# Reading a Nanobody Interface on a CBS Domain Protein

The surface covered here combined a helix, which offered an aromatic side chain and several glutamines, with neighboring loops that were partly greasy and partly polar, with acidic residues at the edge. The target was a CBS domain-containing protein from Eubacteriales, and the binder was a nanobody. Every structure and every outcome below was computed from modelled complexes; nothing was measured.

Target sequence: MEVWHLMSPGAVTVGPEESVARAARLMERHGVGALPVCDREGRVKGILTDRDVAVRCVALGESPEETAVGQIMSRHVLTIPPGADARQAAQFMAQGQVRRLPVVEDGVLQGVISLGDVARCQACHLETLRALEEICREGAPGEG

Starting nanobody: EVQLVESGGGLVQAGGSLRLSCVASGISLKNQQLAWYRQPPGNERDWVATIWQSFAIYADSVKGRFTVSRDNAKNTLYLQMNSLEPEDTATYYCWDRDNDIWGQGTLVTVSS

Here is the predicted structure of the unmutated complex.
Amino acid sequence: MEVWHLMSPGAVTVGPEESVARAARLMERHGVGALPVCDREGRVKGILTDRDVAVRCVALGESPEETAVGQIMSRHVLTIPPGADARQAAQFMAQGQVRRLPVVEDGVLQGVISLGDVARCQACHLETLRALEEICREGAPGEG
Amino acid sequence: EVQLVESGGGLVQAGGSLRLSCVASGISLKNQQLAWYRQPPGNERDWVATIWQSFAIYADSVKGRFTVSRDNAKNTLYLQMNSLEPEDTATYYCWDRDNDIWGQGTLVTVSS
Repeated sequence: MEVWHLMSPGAVTVGPEESVARAARLMERHGVGALPVCDREGRVKGILTDRDVAVRCVALGESPEETAVGQIMSRHVLTIPPGADARQAAQFMAQGQVRRLPVVEDGVLQGVISLGDVARCQACHLETLRALEEICREGAPGEG
Repeated sequence: EVQLVESGGGLVQAGGSLRLSCVASGISLKNQQLAWYRQPPGNERDWVATIWQSFAIYADSVKGRFTVSRDNAKNTLYLQMNSLEPEDTATYYCWDRDNDIWGQGTLVTVSS
């Protein structure tokens, strides 16, 4: 089953020119620890996590209202194309120790697929369990 | 100047093999999420394969026939294409997702 069948379209995102304060409010409002950072054409430029906000803005004494997301975001974002198999998505989540992957085609964000989304696919249960094991291992990347 | 340059395309008979290369300059491909896409004549660009670290994923249409790999010392992404079919005819592009940079493409034509 391809990723686009299981993904959540219309992911909550933030622009690189927007303030870190607005990003934090979006994280709180939507209950997420990370936001894909997209330009006005919807192209994925990076990812911002709640850890980035704490470590790269607040801890340094910078104002979240006056700090742009693009100044503190991570440009290395593990993504998956919509045509990939959902088991391959679980394998990427395991390797990257993340519970969510932005779904990206030709650089443009299409949606988000989560480990929970993959778990609804019965053929993916082994890969889902392996991804959960890897995500829960000590030293997992800070996804929020 | 940052660029990706594909090479290795050409005319090949069905059942044949080709190896595409994508050489980067001005950036390092190490630790990047990299992909191959292809655009058949008159059609939209389709995803072919993605590599991150040593992990690779493939579109169903090429799985088992194509292998993506990376040589960090040569700053080069490869696509080994075996058992080529006429439907594989397309311009093949490499993409560095993290920098959002595309190559210019290399044409592959598979004749029956």

Residues are numbered sequentially along each chain. In the starting model, binder Trp52 and Ile57, both in CDR2, lay against the target's helix: Trp52 on Leu78, Gln95 and Gly96, and Ile57 on Ile80, Gln88 and Phe92. Binder Gln33 (CDR1) and Arg97 and Asp98 (CDR3) held the loop around target His76 to Thr79. Framework Trp47 covered Pro81, Gly83 and Ala84. Each step below altered the current lead, meaning the best design so far.

## 1. Gln53→Met and Asp98→Asn

Gln53, in CDR2, hydrogen-bonded to target Gln95. Asp98, in CDR3, packed against His76 and hydrogen-bonded to it and to the backbone of Val77. Both mutations kept roughly the size of the side chain but changed its polarity or charge.

For the double variant, binding to the target probably deteriorated, and by a large margin, so the starting design remained the current lead. The model gave no reliable placement for the new side chains. Met53 could not replace the polar contact with Gln95, which may have contributed, but the pair was not separated.

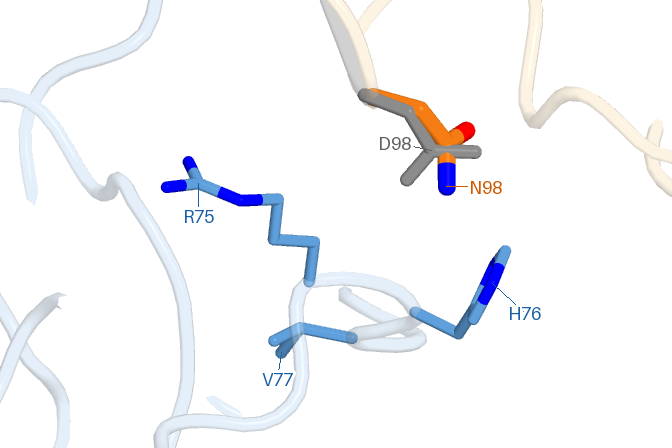
Close-up of Asp98→Asn beside target Arg75, His76 and Val77, with the old side chain in gray, the new one in orange and target residues in blue. Dashes in these pictures mark polar contacts in a single prediction; some don't hold up in repeat predictions, and the text doesn't count them.

## 2. Trp52→Gln and Arg97→Leu

Trp52 packed on Leu78, Gln95 and Gly96. Arg97, in CDR3, packed on Thr79, and its side chain hydrogen-bonded to the backbone of Val44, Arg75 and Val77.

Binding-wise, the double variant was predicted to be strongly impaired, and the lead stayed as it was. Its interface could not be modelled with confidence, so no new contacts can be described. Gln52 lacked the broad aromatic surface of Trp, a likely handicap beside Leu78, though Leu97 may also have hurt.

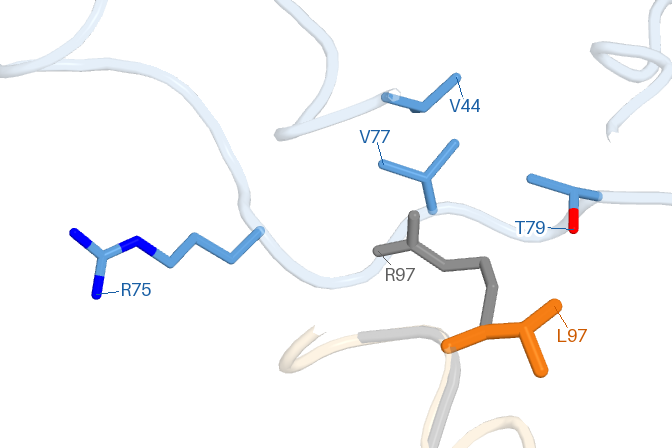
Close-up of Arg97→Leu, laid onto the earlier design's pose, with target Val44, Arg75, Val77 and Thr79.

## 3. Thr50→Ile and Asp98→Gly

Thr50, in CDR2, packed on target Phe92. Asp98 still made its polar contacts with His76 and Val77. One mutation added greasy bulk; the other removed a side chain altogether.

In this model, the pair appeared to leave the binder worse at binding the target, and it was not carried forward. Ile50 kept Phe92 and added Pro81, but Gly98 had no lasting contact, and Gln32 lost its hydrogen bond to His76. The likeliest reason is that Gly had no side chain with which to replace Asp98's contacts.

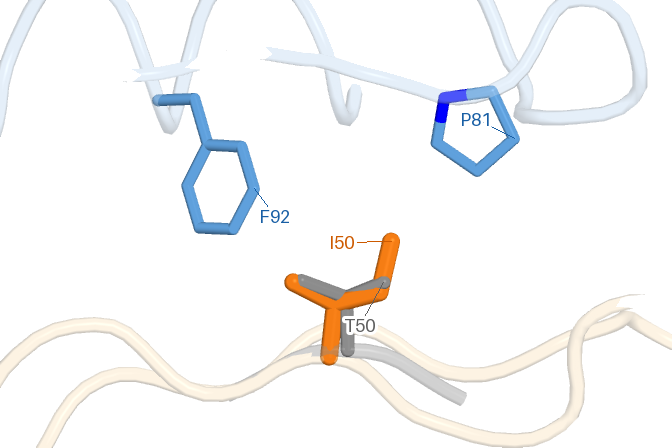
Close-up of Thr50→Ile with target Pro81 and Phe92.

## 4. Asn31→Ser and Ile57→Tyr

Asn31, in CDR1, made only marginal contact with His76. Ile57 sat against Ile80, Gln88 and Phe92, a mostly greasy patch.

The interface with the target after these mutations was plausibly much less stable, so the lead was unchanged. The model did not settle on a dependable arrangement. Tyr is considerably larger than Ile and carries a polar hydroxyl, so it may have fitted this patch poorly; the minor contact of Asn31 makes Ser31 a less obvious suspect, but not an excluded one.

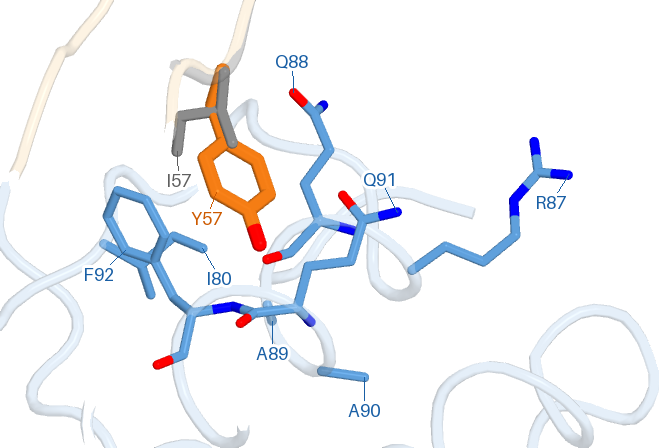
Close-up of Ile57→Tyr, laid onto the earlier design's pose, with target residues including Ile80, Gln88 and Phe92.

## 5. Trp52→Ile and Asp98→Ser

Trp52 again began on Leu78, Gln95 and Gly96, and Asp98 on His76 and Val77. Ile offered a greasy but non-aromatic side chain at 52, and Ser a short polar one at 98.

Against the current lead, the double variant likely lost on binding, and heavily; the lead was kept. No trustworthy contacts emerged for either new residue. Ile52 was smaller than Trp and had no ring, which may have left the Leu78 region poorly covered, although Ser98 was changed at the same time.

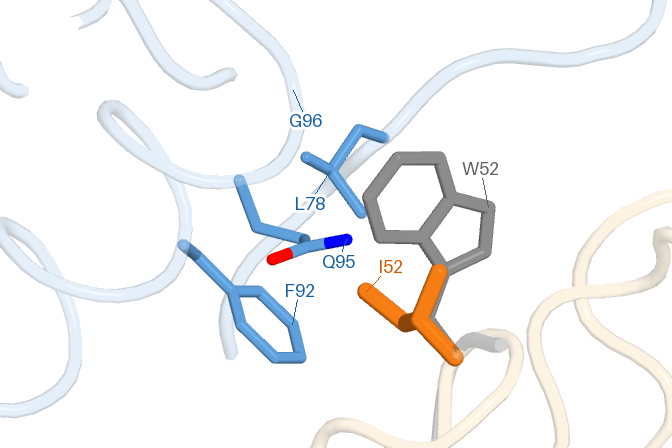
Close-up of Trp52→Ile, laid onto the earlier design's pose, with target Leu78, Phe92, Gln95 and Gly96.

## 6. Tyr58→His and Arg97→Gln

Tyr58, in CDR2, hydrogen-bonded to target Gln88 through its own backbone. Arg97 reached the backbone of Val44, Arg75 and Val77 and packed on Thr79.

For binding to the target, the pair was predicted to be very harmful, and the lead stood. The modelled interface was too uncertain to read. Nor do the old contacts explain the fall: a His can still offer its backbone to Gln88, and the two mutations were not tested apart.

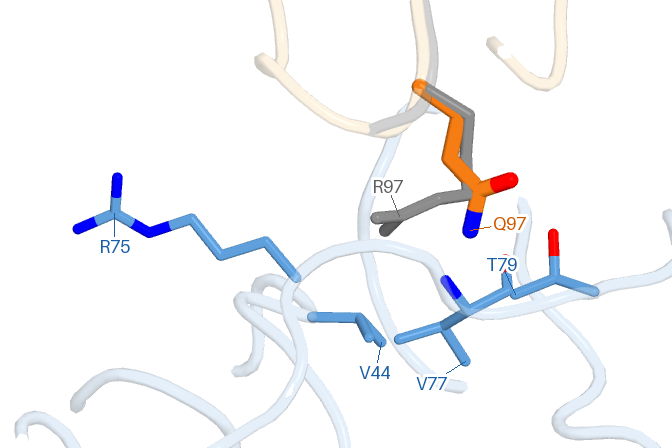
Close-up of Arg97→Gln, laid onto the earlier design's pose, with target Val44, Arg75, Val77 and Thr79.

## 7. Phe55→Ile and Arg97→Ser

Phe55, in CDR2, packed on Gln95. Arg97 had the same loop contacts as before, and Ser was far too short to copy them.

For this variant, binding to the target probably persisted about unchanged, and the lead was retained. Ile55 touched Gln91, Phe92 and Gln95, while Ser97 only grazed Thr79. Gln32 lost its bond to His76, and Tyr58 its backbone bond to Gln88. The added greasy contact at 55 may have offset these losses.

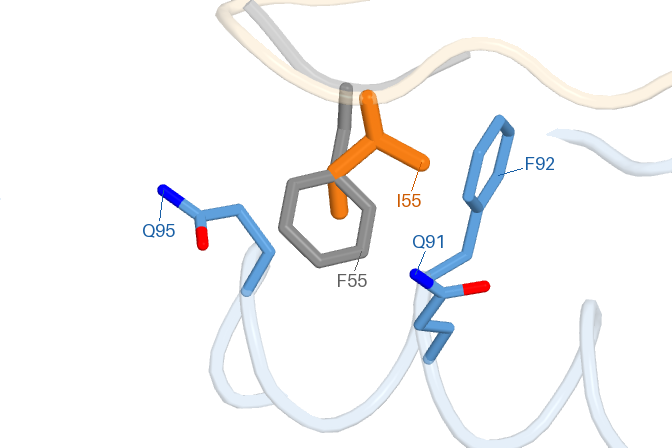
Close-up of Phe55→Ile with target Gln91, Phe92 and Gln95.

## 8. Thr50→Asp and Trp52→Tyr

Thr50 packed on Phe92, and Trp52 on Leu78, Gln95 and Gly96. The mutations put a negative charge at 50 and a smaller aromatic ring at 52.

Binding-wise, the double variant was predicted to be improved, and it became the current lead. Asp50 touched Pro81 as well as Phe92; Tyr52 gained Phe92 but gave up Gly96. Gln33 lost its side-chain contacts with Thr79. Tyr52 preserved an aromatic surface, which may have helped, but the contacts do not show which mutation brought the gain.

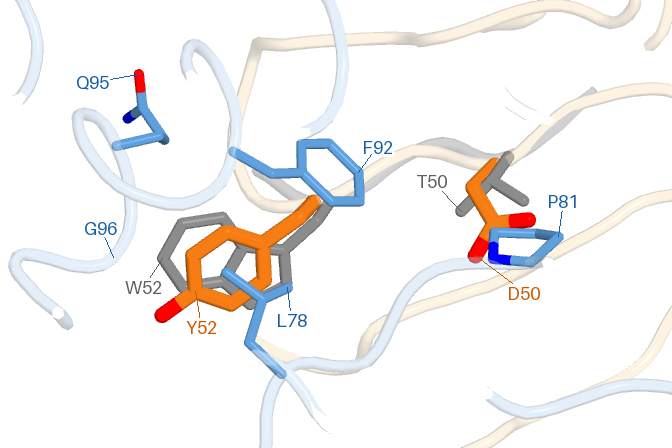
Close-up of Trp52→Tyr and Thr50→Asp with target Leu78, Pro81, Phe92, Gln95 and Gly96.

## 9. Tyr52→Val and Gln53→Asp

In the current lead, Tyr52 packed on Leu78, Phe92 and Gln95, and Gln53 both packed on and hydrogen-bonded to Gln95. Val was small and non-aromatic; Asp was shorter than Gln and charged.

In this model, the pair appeared to leave the binder worse at binding the target, so the lead did not change. The binder settled in a different pose, with Val52 on His76 and Leu78 and Asp53 on His76. Both lost Gln95, and the smaller, ringless Val may have failed to hold the original arrangement.

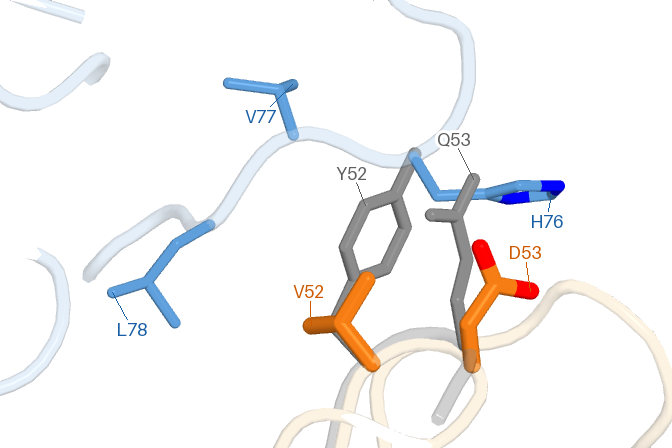
Close-up of Tyr52→Val and Gln53→Asp, the old binder laid onto the new pose, with target His76, Val77 and Leu78.

## 10. Tyr52→Trp and Trp95→Leu

Tyr52 lay on Leu78, Phe92 and Gln95. Trp95, in CDR3, packed on target Gly107. This step restored the original Trp at 52 and shortened a bulky side chain at 95.

The interface with the target after both mutations was plausibly more stable, and the variant became the current lead. Trp52 kept Tyr's contacts and added Gly96, while Leu95 made no steady contact. The larger ring at 52 may have helped, but relief of bulk at 95 is equally open.

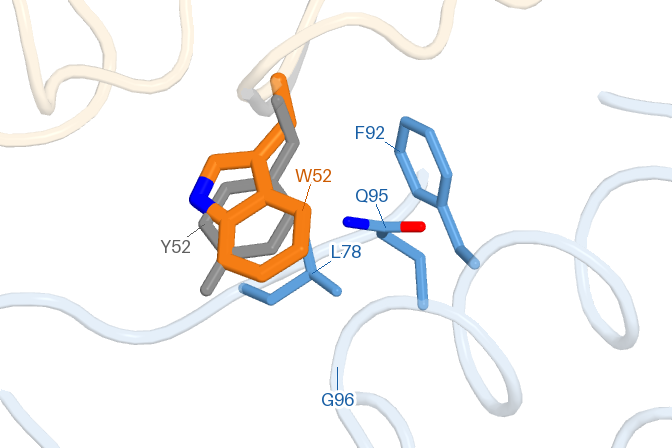
Close-up of Tyr52→Trp with target Leu78, Phe92, Gln95 and Gly96.

## 11. Ser28→Thr and Ile57→Leu

Ser28, in CDR1, had no steady target contact. Ile57 rested on Ile80, Gln88 and Phe92, and Leu was a greasy replacement of the same size but different branching.

Against the current lead, the double variant likely lost on binding, so it was set aside. Leu57 touched the same three residues, Thr28 touched nothing, and Gln33 even gained Phe92. The contacts therefore do not explain the decline; the different shape of Leu is only a possibility.

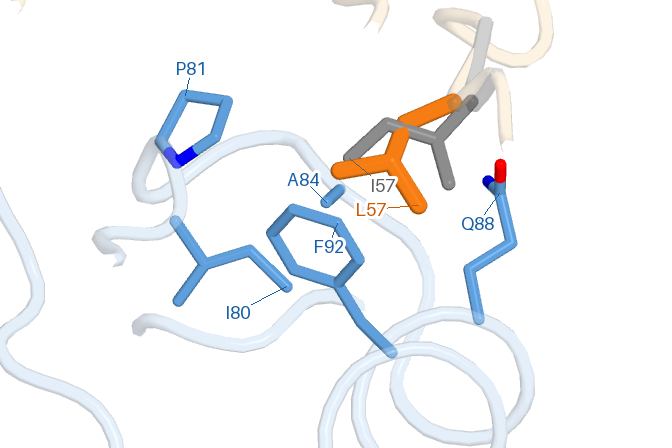
Close-up of Ile57→Leu with target Ile80, Pro81, Ala84, Gln88 and Phe92.

## 12. Phe55→Ala, Asn99→Asp and Asp100→Ala

Phe55 packed on Phe92 and Gln95. In CDR3, Asn99 lacked a steady contact, and Asp100 formed a salt bridge with target Arg43.

For binding to the target, the triple mutation was predicted to be beneficial, and it became the current lead. Ala55 still met Phe92 and Gln95, but Ala100 lost the salt bridge. Elsewhere, Ser54 hydrogen-bonded to Gln95, and Lys63 paired with the oppositely charged Asp85. These new polar contacts may have outweighed the loss, though no single mutation can be credited.

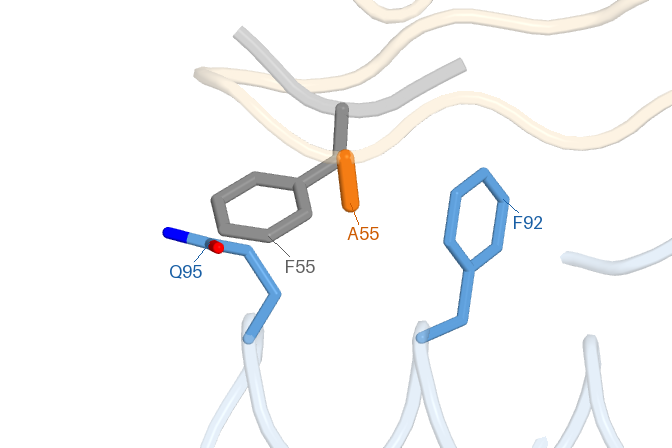
Close-up of Phe55→Ala with target Phe92 and Gln95.

## 13. Ser54→Asp and Ala56→Gln

Ser54 hydrogen-bonded to Gln95, and Ala56 brushed Gln88, Gln91 and Phe92. Both belong to CDR2.

For the double variant, binding to the target probably persisted about unchanged, and the lead was kept. Asp54 hardly reached Gln95, but Gln56 formed a backbone hydrogen bond to Gln91, and Ala55 also packed there. One polar contact may simply have been exchanged for another.

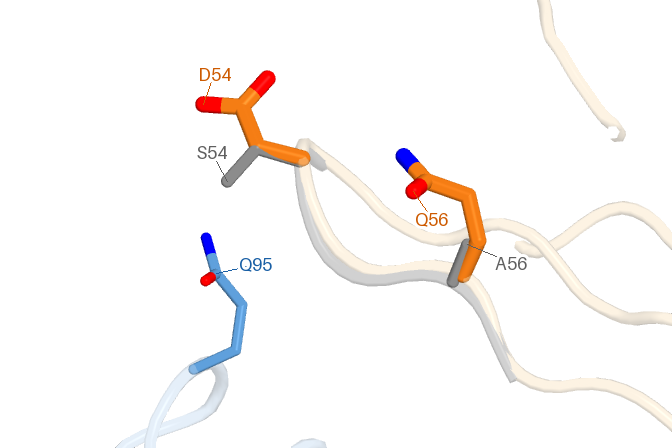
Close-up of Ala56→Gln and Ser54→Asp with target Gln95.

## 14. Asp50→Asn and Tyr58→Leu

Asp50 packed on Phe92, and Tyr58 made its backbone bond to Gln88. Asn removed the charge at 50; Leu removed the aromatic ring and hydroxyl at 58.

Binding-wise, the double variant was predicted to be severely impaired, leaving the lead in place. Its binding arrangement was not resolved with confidence. Losing Tyr's ring and hydroxyl may have mattered, but the loss of charge at 50 cannot be ruled out.

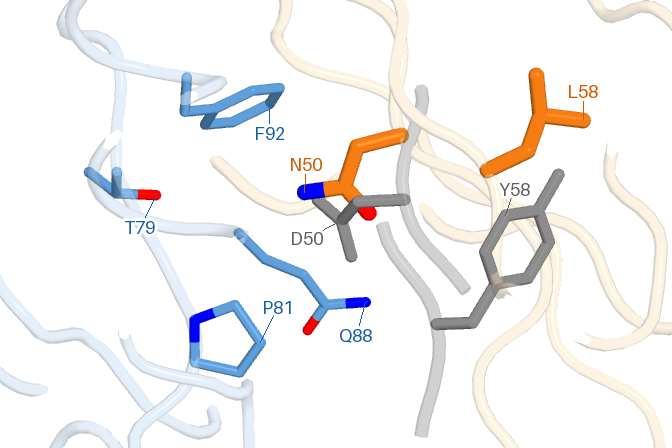
Close-up of Asp50→Asn and Tyr58→Leu with target Thr79, Pro81, Gln88 and Phe92.

## 15. Trp52→Tyr and Asp98→Asn

Trp52 covered Leu78, Phe92, Gln95 and Gly96. Asp98 packed on and hydrogen-bonded to His76.

In this model, the pair appeared to leave the binder about as good at binding the target, and the lead was retained. Tyr52 lost only Gly96, while Asn98 made just light contact with His76 and Val77. Tyr's aromatic ring probably preserved most of what Trp supplied.

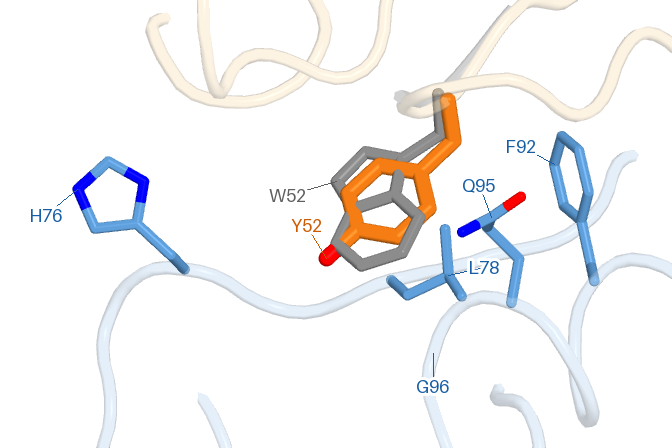
Close-up of Trp52→Tyr with target His76, Leu78, Phe92, Gln95 and Gly96.

## 16. Ser54→Asp, Tyr58→Phe and Arg97→Gln

Ser54 bonded to Gln95, Tyr58 to Gln88 through its backbone, and Arg97 only skimmed Thr79 and Pro81.

The interface with the target after the triple mutation was plausibly far less stable, and the lead was not replaced. Phe58 kept the backbone bond, but Asp54 lost the hydrogen bond, Lys63 its salt bridge with Asp85, and Asp98 its packing on His76. The lost polar contacts may have contributed, without identifying a single culprit.

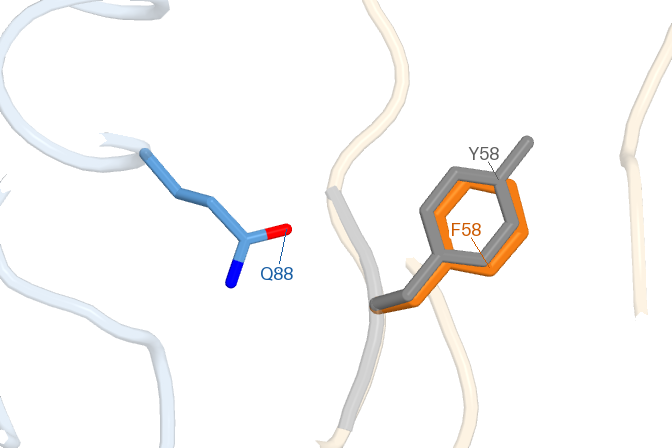
Close-up of Tyr58→Phe with target Gln88.

## The final design

The lead from step 12 was the overall best, predicted to bind far better than the starting design. It carried Asp50, Ala55, Leu95, Asp99 and Ala100, with the original Trp at 52.

Final nanobody: EVQLVESGGGLVQAGGSLRLSCVASGISLKNQQLAWYRQPPGNERDWVADIWQSAAIYADSVKGRFTVSRDNAKNTLYLQMNSLEPEDTATYYCLDRDDAIWGQGTLVTVSS

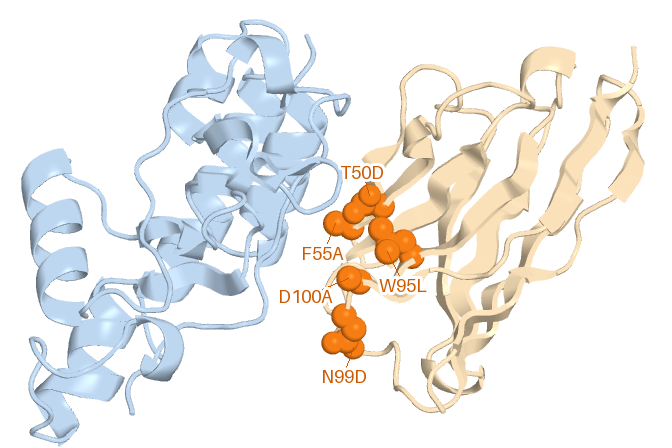
The whole final complex, with the target in pale blue, the binder in pale orange, and side chains that differ from the start as orange spheres.

## What this target wants from a binder

The predictions favor a broad aromatic side chain at binder position 52, against Leu78, Phe92 and Gln95. Trp and Tyr both served; Gln, Ile and Val appeared only in losing variants, always with a partner mutation. Beside it, Gln53 suits Gln95, and neither Met nor Asp did well in its place, again in pairs.

At 57, Ile is the safest choice for the patch formed by Ile80, Gln88 and Phe92; Tyr and Leu both came with losses. Tyr58 also looks worth keeping: His, Leu and Phe all accompanied large declines, although its backbone bond does not explain why.

Position 50 tolerated Asp in the winning background, and 55 accepted a small Ala. Position 98 favors a polar side chain able to meet His76: Asp was kept throughout, Asn held up in one pairing but not another, and Gly and Ser fared badly in theirs. Arg97 remains ambiguous, since Ser was tolerated in one pairing while Leu and Gln were not in theirs.

At the acidic edge, Lys63 can pair with Asp85, whereas binder Asp60 sits near Glu2, an unfavorable like charge. The predictions thus favor an aromatic and greasy center with well-matched polar contacts around it, and caution against shrinking position 52 or disturbing 57 and 58.